# Fitting a nanobody to a PhoU domain-containing protein

The surface this nanobody covers on its target, a bacterial PhoU domain-containing protein, is mostly helical. It carries many acidic side chains, some basic and nonpolar ones, and a stretch of loop.

The target sequence: MDPFPFPPDFDELVKTVHAMVDDSLNALVKQDAVLARSVCKADDRVDEINAATYERMQHVIREDPTTVDRAICMISVSRHLERIADQATNIAEDVVFMVEGEIIRHNP

The starting nanobody: QVQLVESGGGSVQPGESLRLSCQASGRISNLDRMAWYRQAPGKQRELVARIYDSGITRYGDSAWGRFTISRDNTRNTVYLQMTSLNVEDTAVYYCNGRDGDGDDVKGLRFYWGRGTQVTVSS

Here is the predicted structure of the unmutated complex.
């Protein structure tokens, strides 16, 4: 019945990735390059949490090797969330390009 | 203004190793994040590896366990050490840099190199 020691930042990771998905789509619909750039910046925090998750899971396994399967599963979940964040960032980068191209257009 | 120039690409056999270098014209300590991306013909550009000025690294799925990103600020260079190369690693590899420009996301700047070809042929 002992709960698995979730990484302290896991809830933040989920919320951040969820917000990145929502914001990338909103930035696309509204052609909002500022919001799109914030998605690109938010990916930094996802990278931080993923790195910290890897280190914490190594520690969890060393403290109690019977946790190895669950710790590997947690690392895998974190990496899947990271892939979702990458797609949101790709959308956001495309939005910045679309908006900047319109700004650069000549006055014909 | 930062210019990025990749080098170290070439043709190798499967299982061999290759080290890519990316030289910056400015000091790379001003760039808060450097990365390698790659693009194979007919495929989308994908992240290979990323390194922050804090030392935090991230690897794409294709690079995990095989590639290592590092940076040397005294040489203004970021490296990608690639090992256990296979045919699916054939692509143009691009260096990418980001200027953080303070706390405001409006100041983010992105720089891209022209790419270097890596070919793994059996």
């Amino acid at each position: 019945m002992d709960p698995f020691p979730f990484p302290p930042d896991f809830d933040e990771l989920v919320k951040t990735v969820h917000a990145m998905v929502d914001d990338s789509l909103n930035a696309l619909v509204k052609q909002d390059a500022v919001l799109a750039r914030s998605v690109c910046k938010a990916d930094d925090r996802v990278d931080e949490i993923n790195a910290a998750t890897y280190e914490r899971m190594q520690h969890v396994i060393r403290e109690d090797p019977t946790t190895v399967d669950r710790a590997i599963c947690m690392i895998s979940v974190s990496r899947h969330l990271e892939r979702i964040a990458d797609q949101a960032t790709n959308i956001a980068e495309d939005v910045v390009f679309m908006v900047e191209g319109e700004i650069i257009r000549h006055n014909p | 203004q930062v210019q990025l120039v990749e080098s170290g690409g070439g043709s190798v056999q499967p299982g061999e190793s290759l080290r890519l270098s990316c030289q910056a014209s400015g000091r790379i300590s001003n760039l808060d994040r450097m990365a390698w991306y790659r693009q194979a013909p007919g495929k989308q550009r994908e992240l290979v590896a990323r390194i922050y000025d804090s030392g935090i690294t991230r690897y794409g799925d294709s690079a995990w366990g095989r590639f290592t990103i590092s940076r040397d600020n005294t040489r203004n260079t970021v490296y990608l050490q690639m090992t256990s190369l296979n045919v699916e690693d054939t692509a143009v590899y691009y260096c990418n840099g980001r200027d953080g420009d303070g706390d405001d996301v409006k100041g983010l700047r992105f720089y891209w190199g022209r790419g270097t070809q890596v070919t793994v042929s059996s």

Residues are numbered sequentially along each chain, without an antibody numbering scheme. Every structure and outcome here is computed, and none has been confirmed by experiment. Each trial mutates the incumbent, the best design so far, and is compared with it.

## The acidic patch and its rim

How should we categorise Y52I with L108I: affinity-enhancing, reducing or neutral? Reducing, by prediction. Binder Tyr52 hydrogen-bonds to target Asp44 and Asp47, whereas isoleucine only rests against Asp44. Binder Ile108 gains a hold on target Arg37, but binder Arg33 loses its salt bridge to Asp44. Either mutation could be responsible.

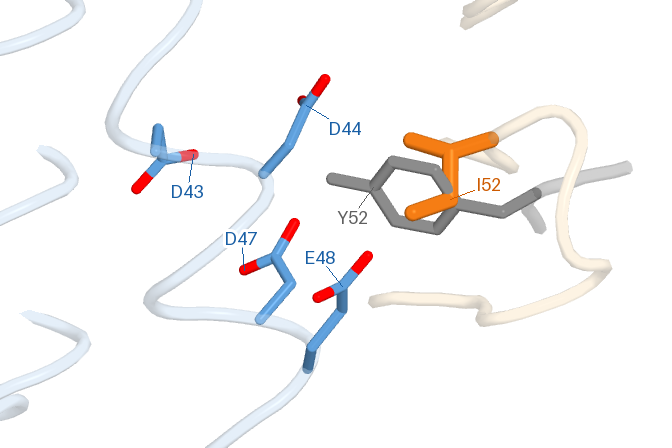
Y52I, with the old side chain gray, the new one orange, and target Asp43, Asp44, Asp47 and Glu48 blue. Throughout, dashed lines are the polar contacts of just the one model drawn; the text counts only contacts that most of the models share.

Is the binder improved by R50K? It appears so: predicted binding strengthens, and this becomes the incumbent. Lysine bridges target Asp43 and Asp47 just as arginine does. Elsewhere, binder Arg45 gains a salt bridge to target Asp94, while binder Arg33 and Arg58 each lose one. Lysine's compact charged tip may sit better among these carboxylates.

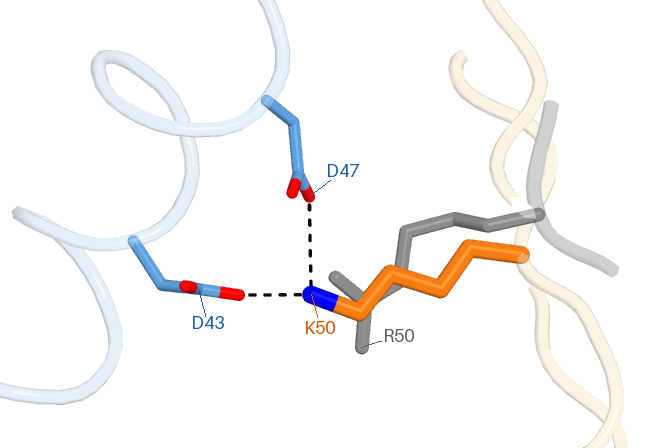
R50K beside target Asp43 and Asp47.

Does the variant with R98Q and V105S retain less affinity than the incumbent? Yes, it is predicted to retain less. Binder Gln98 offers target Asp44 a hydrogen bond in place of a salt bridge, and Ser105 gives up most of valine's packing against target Arg37, Ser38 and Lys41. Both losses plausibly matter.

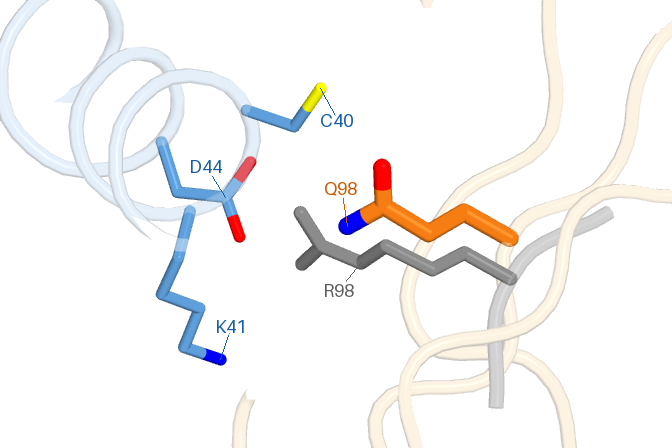
R98Q beside target Cys40, Lys41 and Asp44.

Would you call Y52D enhancing, reducing or neutral? Strongly reducing, as modelled. The tyrosine's hydrogen bonds and packing with target Asp44 and Asp47 vanish, along with two salt bridges elsewhere. Aspartate finds no lasting partner, and its negative charge is probably repelled by this acidic patch.

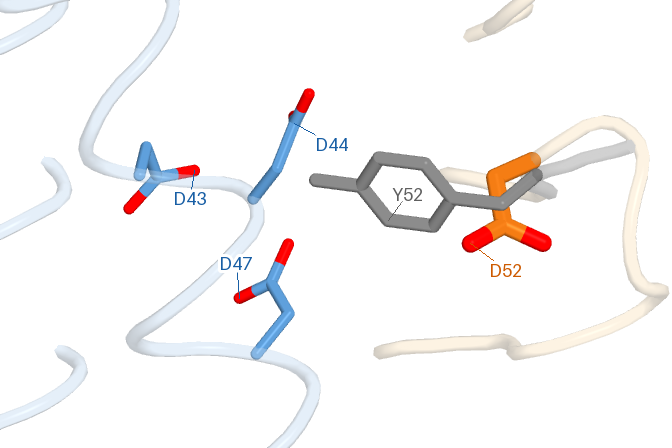
Y52D beside target Asp43, Asp44 and Asp47.

Do R58V and L108M improve the binder? The prediction says so, and both are carried forward. Binder Val58 still touches target Asp47 but surrenders arginine's salt bridges to Asp47, Glu82 and Asp86. Binder Met108, longer and more flexible than leucine, extends its packing from target Arg37 to Cys40 and Lys41. That may supply the gain, though the two effects are not separated.

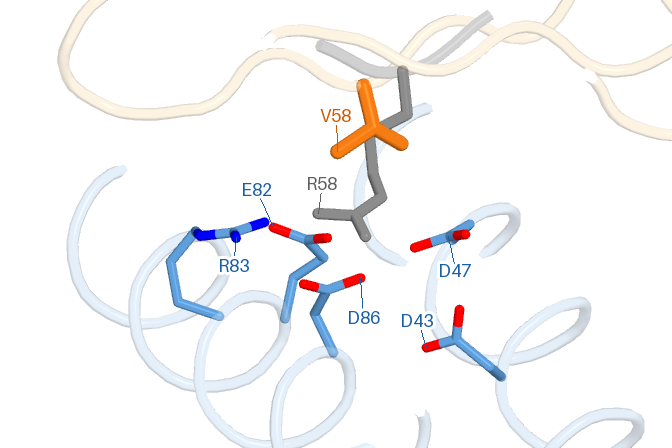
R58V beside target Asp43, Asp47, Glu82, Arg83 and Asp86.

Does K50R with M108I leave less affinity than the incumbent has? Yes, the computed affinity falls. Binder Arg50 adds a salt bridge to target Glu82, while Ile108 stops packing against target Arg37 and Cys40. The result agrees with the earlier preference for lysine, and shows that extra salt bridges guarantee nothing.

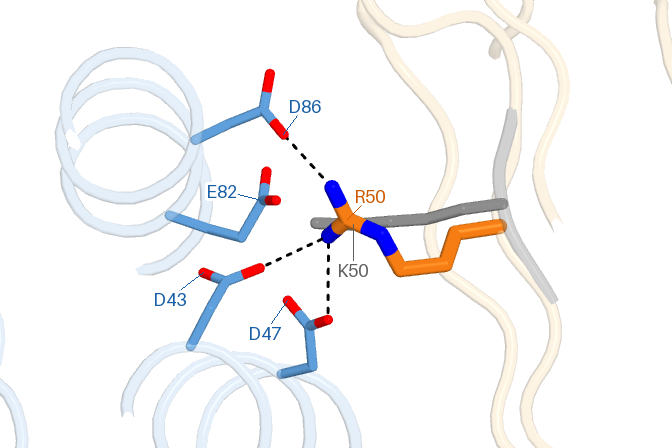
K50R beside target Asp43, Asp47, Glu82 and Asp86.

## Around target Glu82, Asp86 and Glu93

Where do V58S, G102Y and R109L together belong: enhancing, reducing or neutral? Reducing, and by a large predicted margin. Binder Ser58 trades packing against target Asp47 for a hydrogen bond to Glu82. Binder Tyr102 finds no stable contact, Leu109 meets target Ile104, and binder Val105 loses its packing with target Arg37. These modest exchanges do not explain so large a fall.

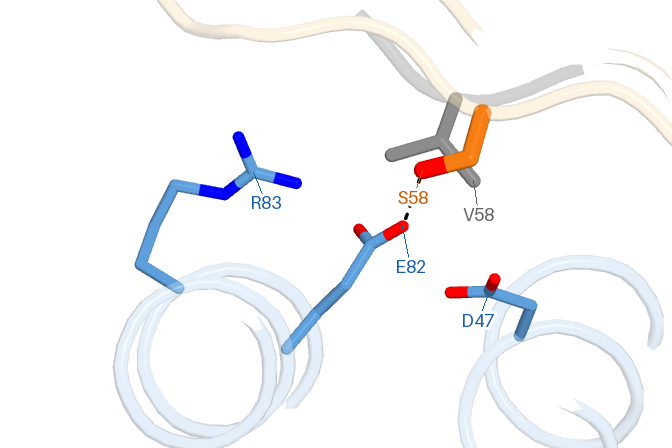
V58S beside target Asp47, Glu82 and Arg83.

Is the binder improved by N96V? It appears not; predicted binding hardly changes, so the incumbent stays. Binder Asn96 only grazes target Glu93, and valine makes no persistent contact. New hydrogen bonds elsewhere, including one from binder Tyr37 to Glu93, bring no net benefit.

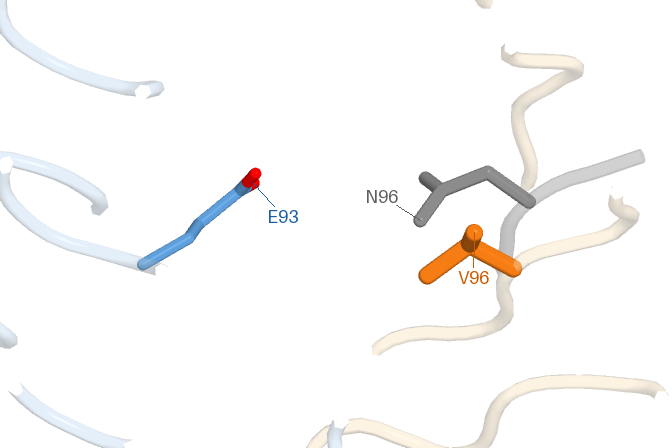
N96V beside target Glu93.

Does a variant carrying V58Y, Y59F and G102S retain less affinity? No, it is expected to retain about the same, and it is set aside. Binder Tyr58 reaches target Asn50, Arg79 and Glu82 in place of Asp47. Binder residue 59 hydrogen-bonds to Arg79 through the backbone, a bond that survives removal of the hydroxyl. Binder Ser102, like glycine, merely brushes target Lys41.

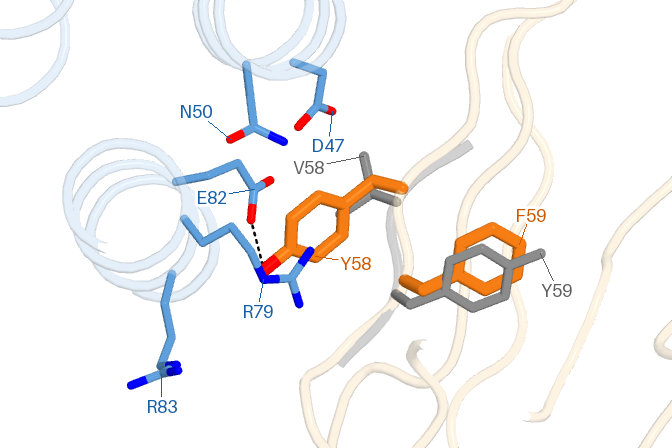
V58Y and Y59F beside target Asp47, Asn50, Arg79, Glu82 and Arg83.

Is K50N with V58K enhancing, reducing or neutral? Neutral in the prediction, so neither is kept. Binder Asn50 loses the salt bridges to target Asp43, Asp47 and Asp86, but binder Lys58 takes up those same partners. The cluster seems to want a positive charge and to accept it from either position.

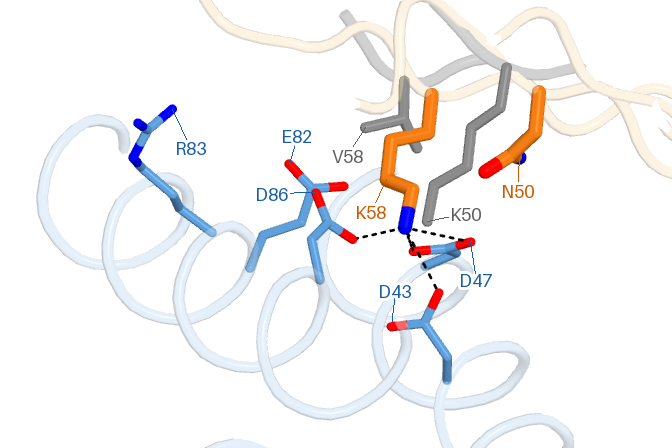
V58K and K50N beside target Asp43, Asp47, Glu82, Arg83 and Asp86.

Do K50R, R98E and M108L make a better binder? It appears not; modelled binding worsens sharply. Binder Arg50 keeps lysine's partners, but Glu98 sets a negative charge beside target Asp44, where arginine forms a salt bridge. Binder Leu108 also lets go of target Cys40 and Lys41. Charge repulsion is a likely contributor, although all three mutations may cost something.

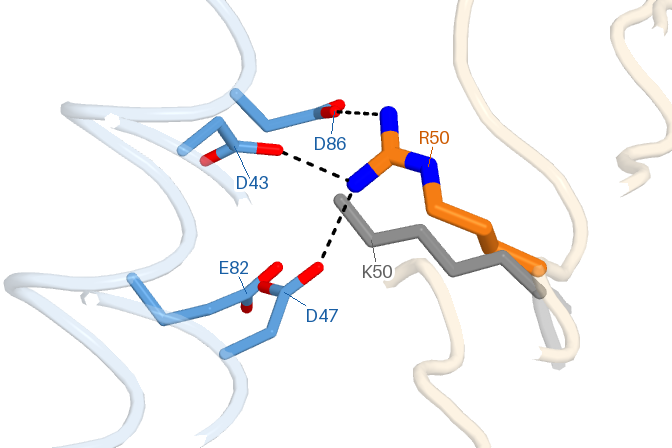
K50R beside target Asp43, Asp47, Glu82 and Asp86.

## Along the helix from target Val34 to Ala51

Do I56F, Y59S and K106T leave the binder with less affinity? Yes, less is predicted. Binder Phe56 lies against target Asp47 and Ala51 instead of Glu48, and binder Ser59 loses the backbone hydrogen bond to target Arg79. Binder Thr106 still touches target Val34, so the contacts point tentatively to the other two mutations.

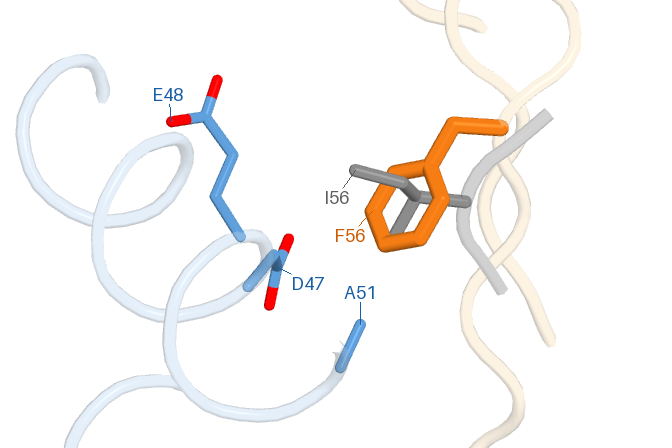
I56F beside target Asp47, Glu48 and Ala51.

How would you classify K106P with F110Y? As affinity-reducing, in the computation. Binder Pro106 loses contact with target Val34, and proline may also constrain the loop. Binder Phe110 nestles against target Cys40 and Glu93, whereas tyrosine scarcely reaches Cys40, perhaps because its hydroxyl fits poorly.

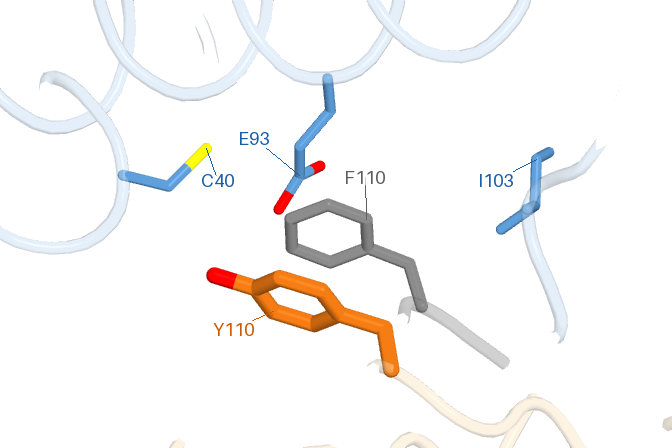
F110Y beside target Cys40, Glu93 and Ile103.

Is the binder improved by V105L? Apparently not; predicted affinity is about level, and valine stays. Leucine keeps the backbone hydrogen bond and packing with target Arg37 and spreads onto Ser38 and Lys41. There seems to be room for the larger side chain but little reward.

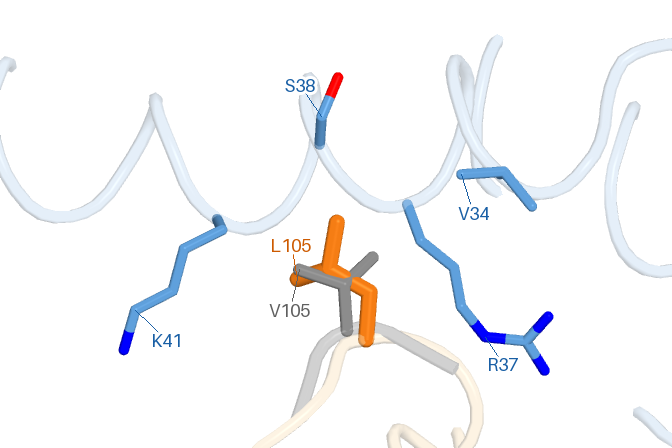
V105L beside target Val34, Arg37, Ser38 and Lys41.

Does the variant with Y52V and K106E retain less affinity? No, about the same is predicted, and the incumbent stands. Binder Val52 loses tyrosine's contacts with target Asp44 and Asp47, while binder Glu106 leaves target Val34 and skims Arg37. The contacts do not explain this tolerance, which warns against calling the tyrosine essential.

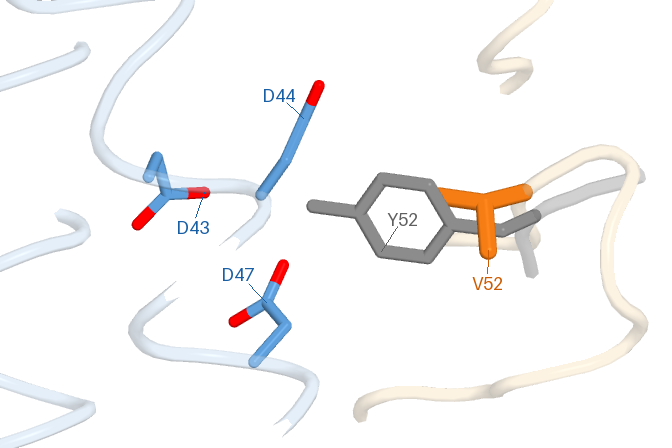
Y52V beside target Asp43, Asp44 and Asp47.

Are R98Y, G102S and D103G together enhancing, reducing or neutral? Reducing, as computed. Binder Tyr98 hydrogen-bonds to target Asp44 but lacks arginine's salt bridge there and its bond to the backbone of target Cys40. Binder Met108 also slips off target Lys41. Binder positions 102 and 103 make little or no contact either way, so suspicion falls on the lost arginine.

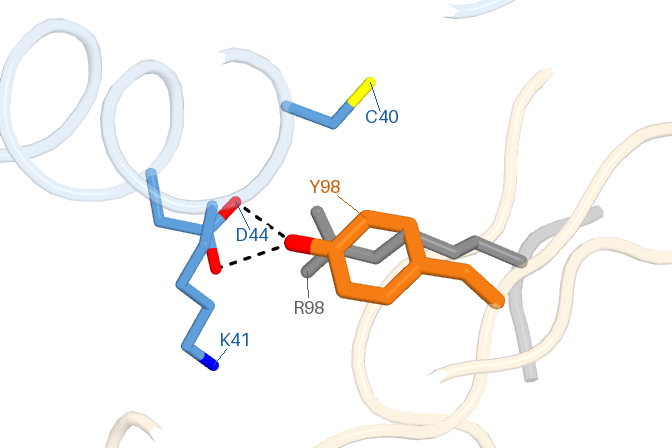
R98Y beside target Cys40, Lys41 and Asp44.

Is the binder improved by V58G, D99S and K106R? It appears so: predicted binding strengthens, and all three are kept. Binder Gly58 gives up packing against target Asp47, and binder Lys50 now packs there. Binder Arg106 touches target Val34 as lysine does, and binder residue 99 has no stable contact before or after. Making room for Lys50 or shedding a negative charge could help, but neither effect is isolated.

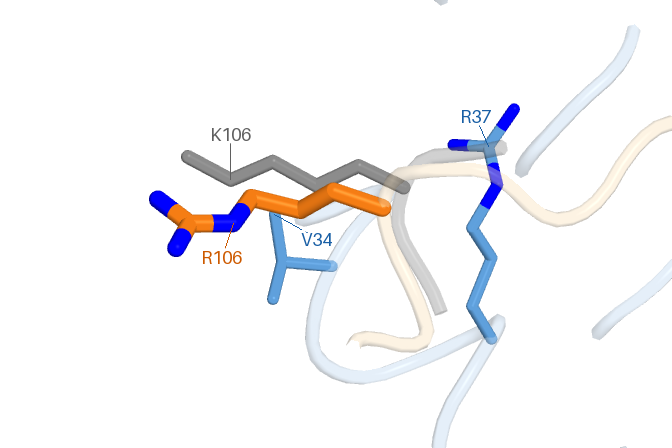
K106R beside target Val34 and Arg37.

## The whole interface

The best design carries R50K, R58G, D99S, K106R and L108M. It is predicted to bind far better than the starting nanobody, with a confidently modelled interface.

Its sequence: QVQLVESGGGSVQPGESLRLSCQASGRISNLDRMAWYRQAPGKQRELVAKIYDSGITGYGDSAWGRFTISRDNTRNTVYLQMTSLNVEDTAVYYCNGRSGDGDDVRGMRFYWGRGTQVTVSS

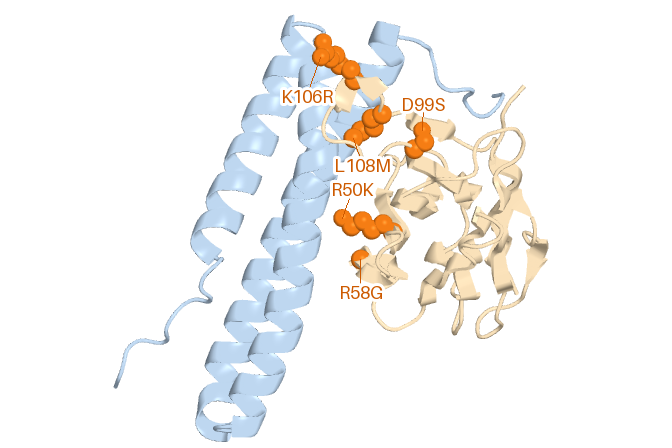
The final complex, with the target pale blue, the binder pale orange, and side chains that differ from the start as orange spheres.

What does this target want from a binder? The predictions favor well-placed positive charge: binder Lys50 among target Asp43, Asp47, Glu82 and Asp86, and binder Arg98 at target Asp44. Only the choice of lysine over arginine at position 50 is supported by an improvement in isolation.

Around those charges they favor nonpolar packing, with binder Met108 and valine or leucine at 105 against target Arg37 and Lys41, and binder Phe110 against target Cys40, Glu93 and Val96. Binder Tyr52 suits target Asp44 and Asp47, although valine is tolerated in one combination, and binder position 58 needs no side chain in the final setting. The binder's framework also takes part, though no trial tests it: Asp61 pairs with target Arg79 and Arg83, and binder Arg45 with target Asp94.

The predictions most clearly disfavor aspartate at binder position 52. They also disfavor every tested combination that replaces binder Arg98, especially the one with glutamate, and those that strip the packing from binder positions 105 or 110.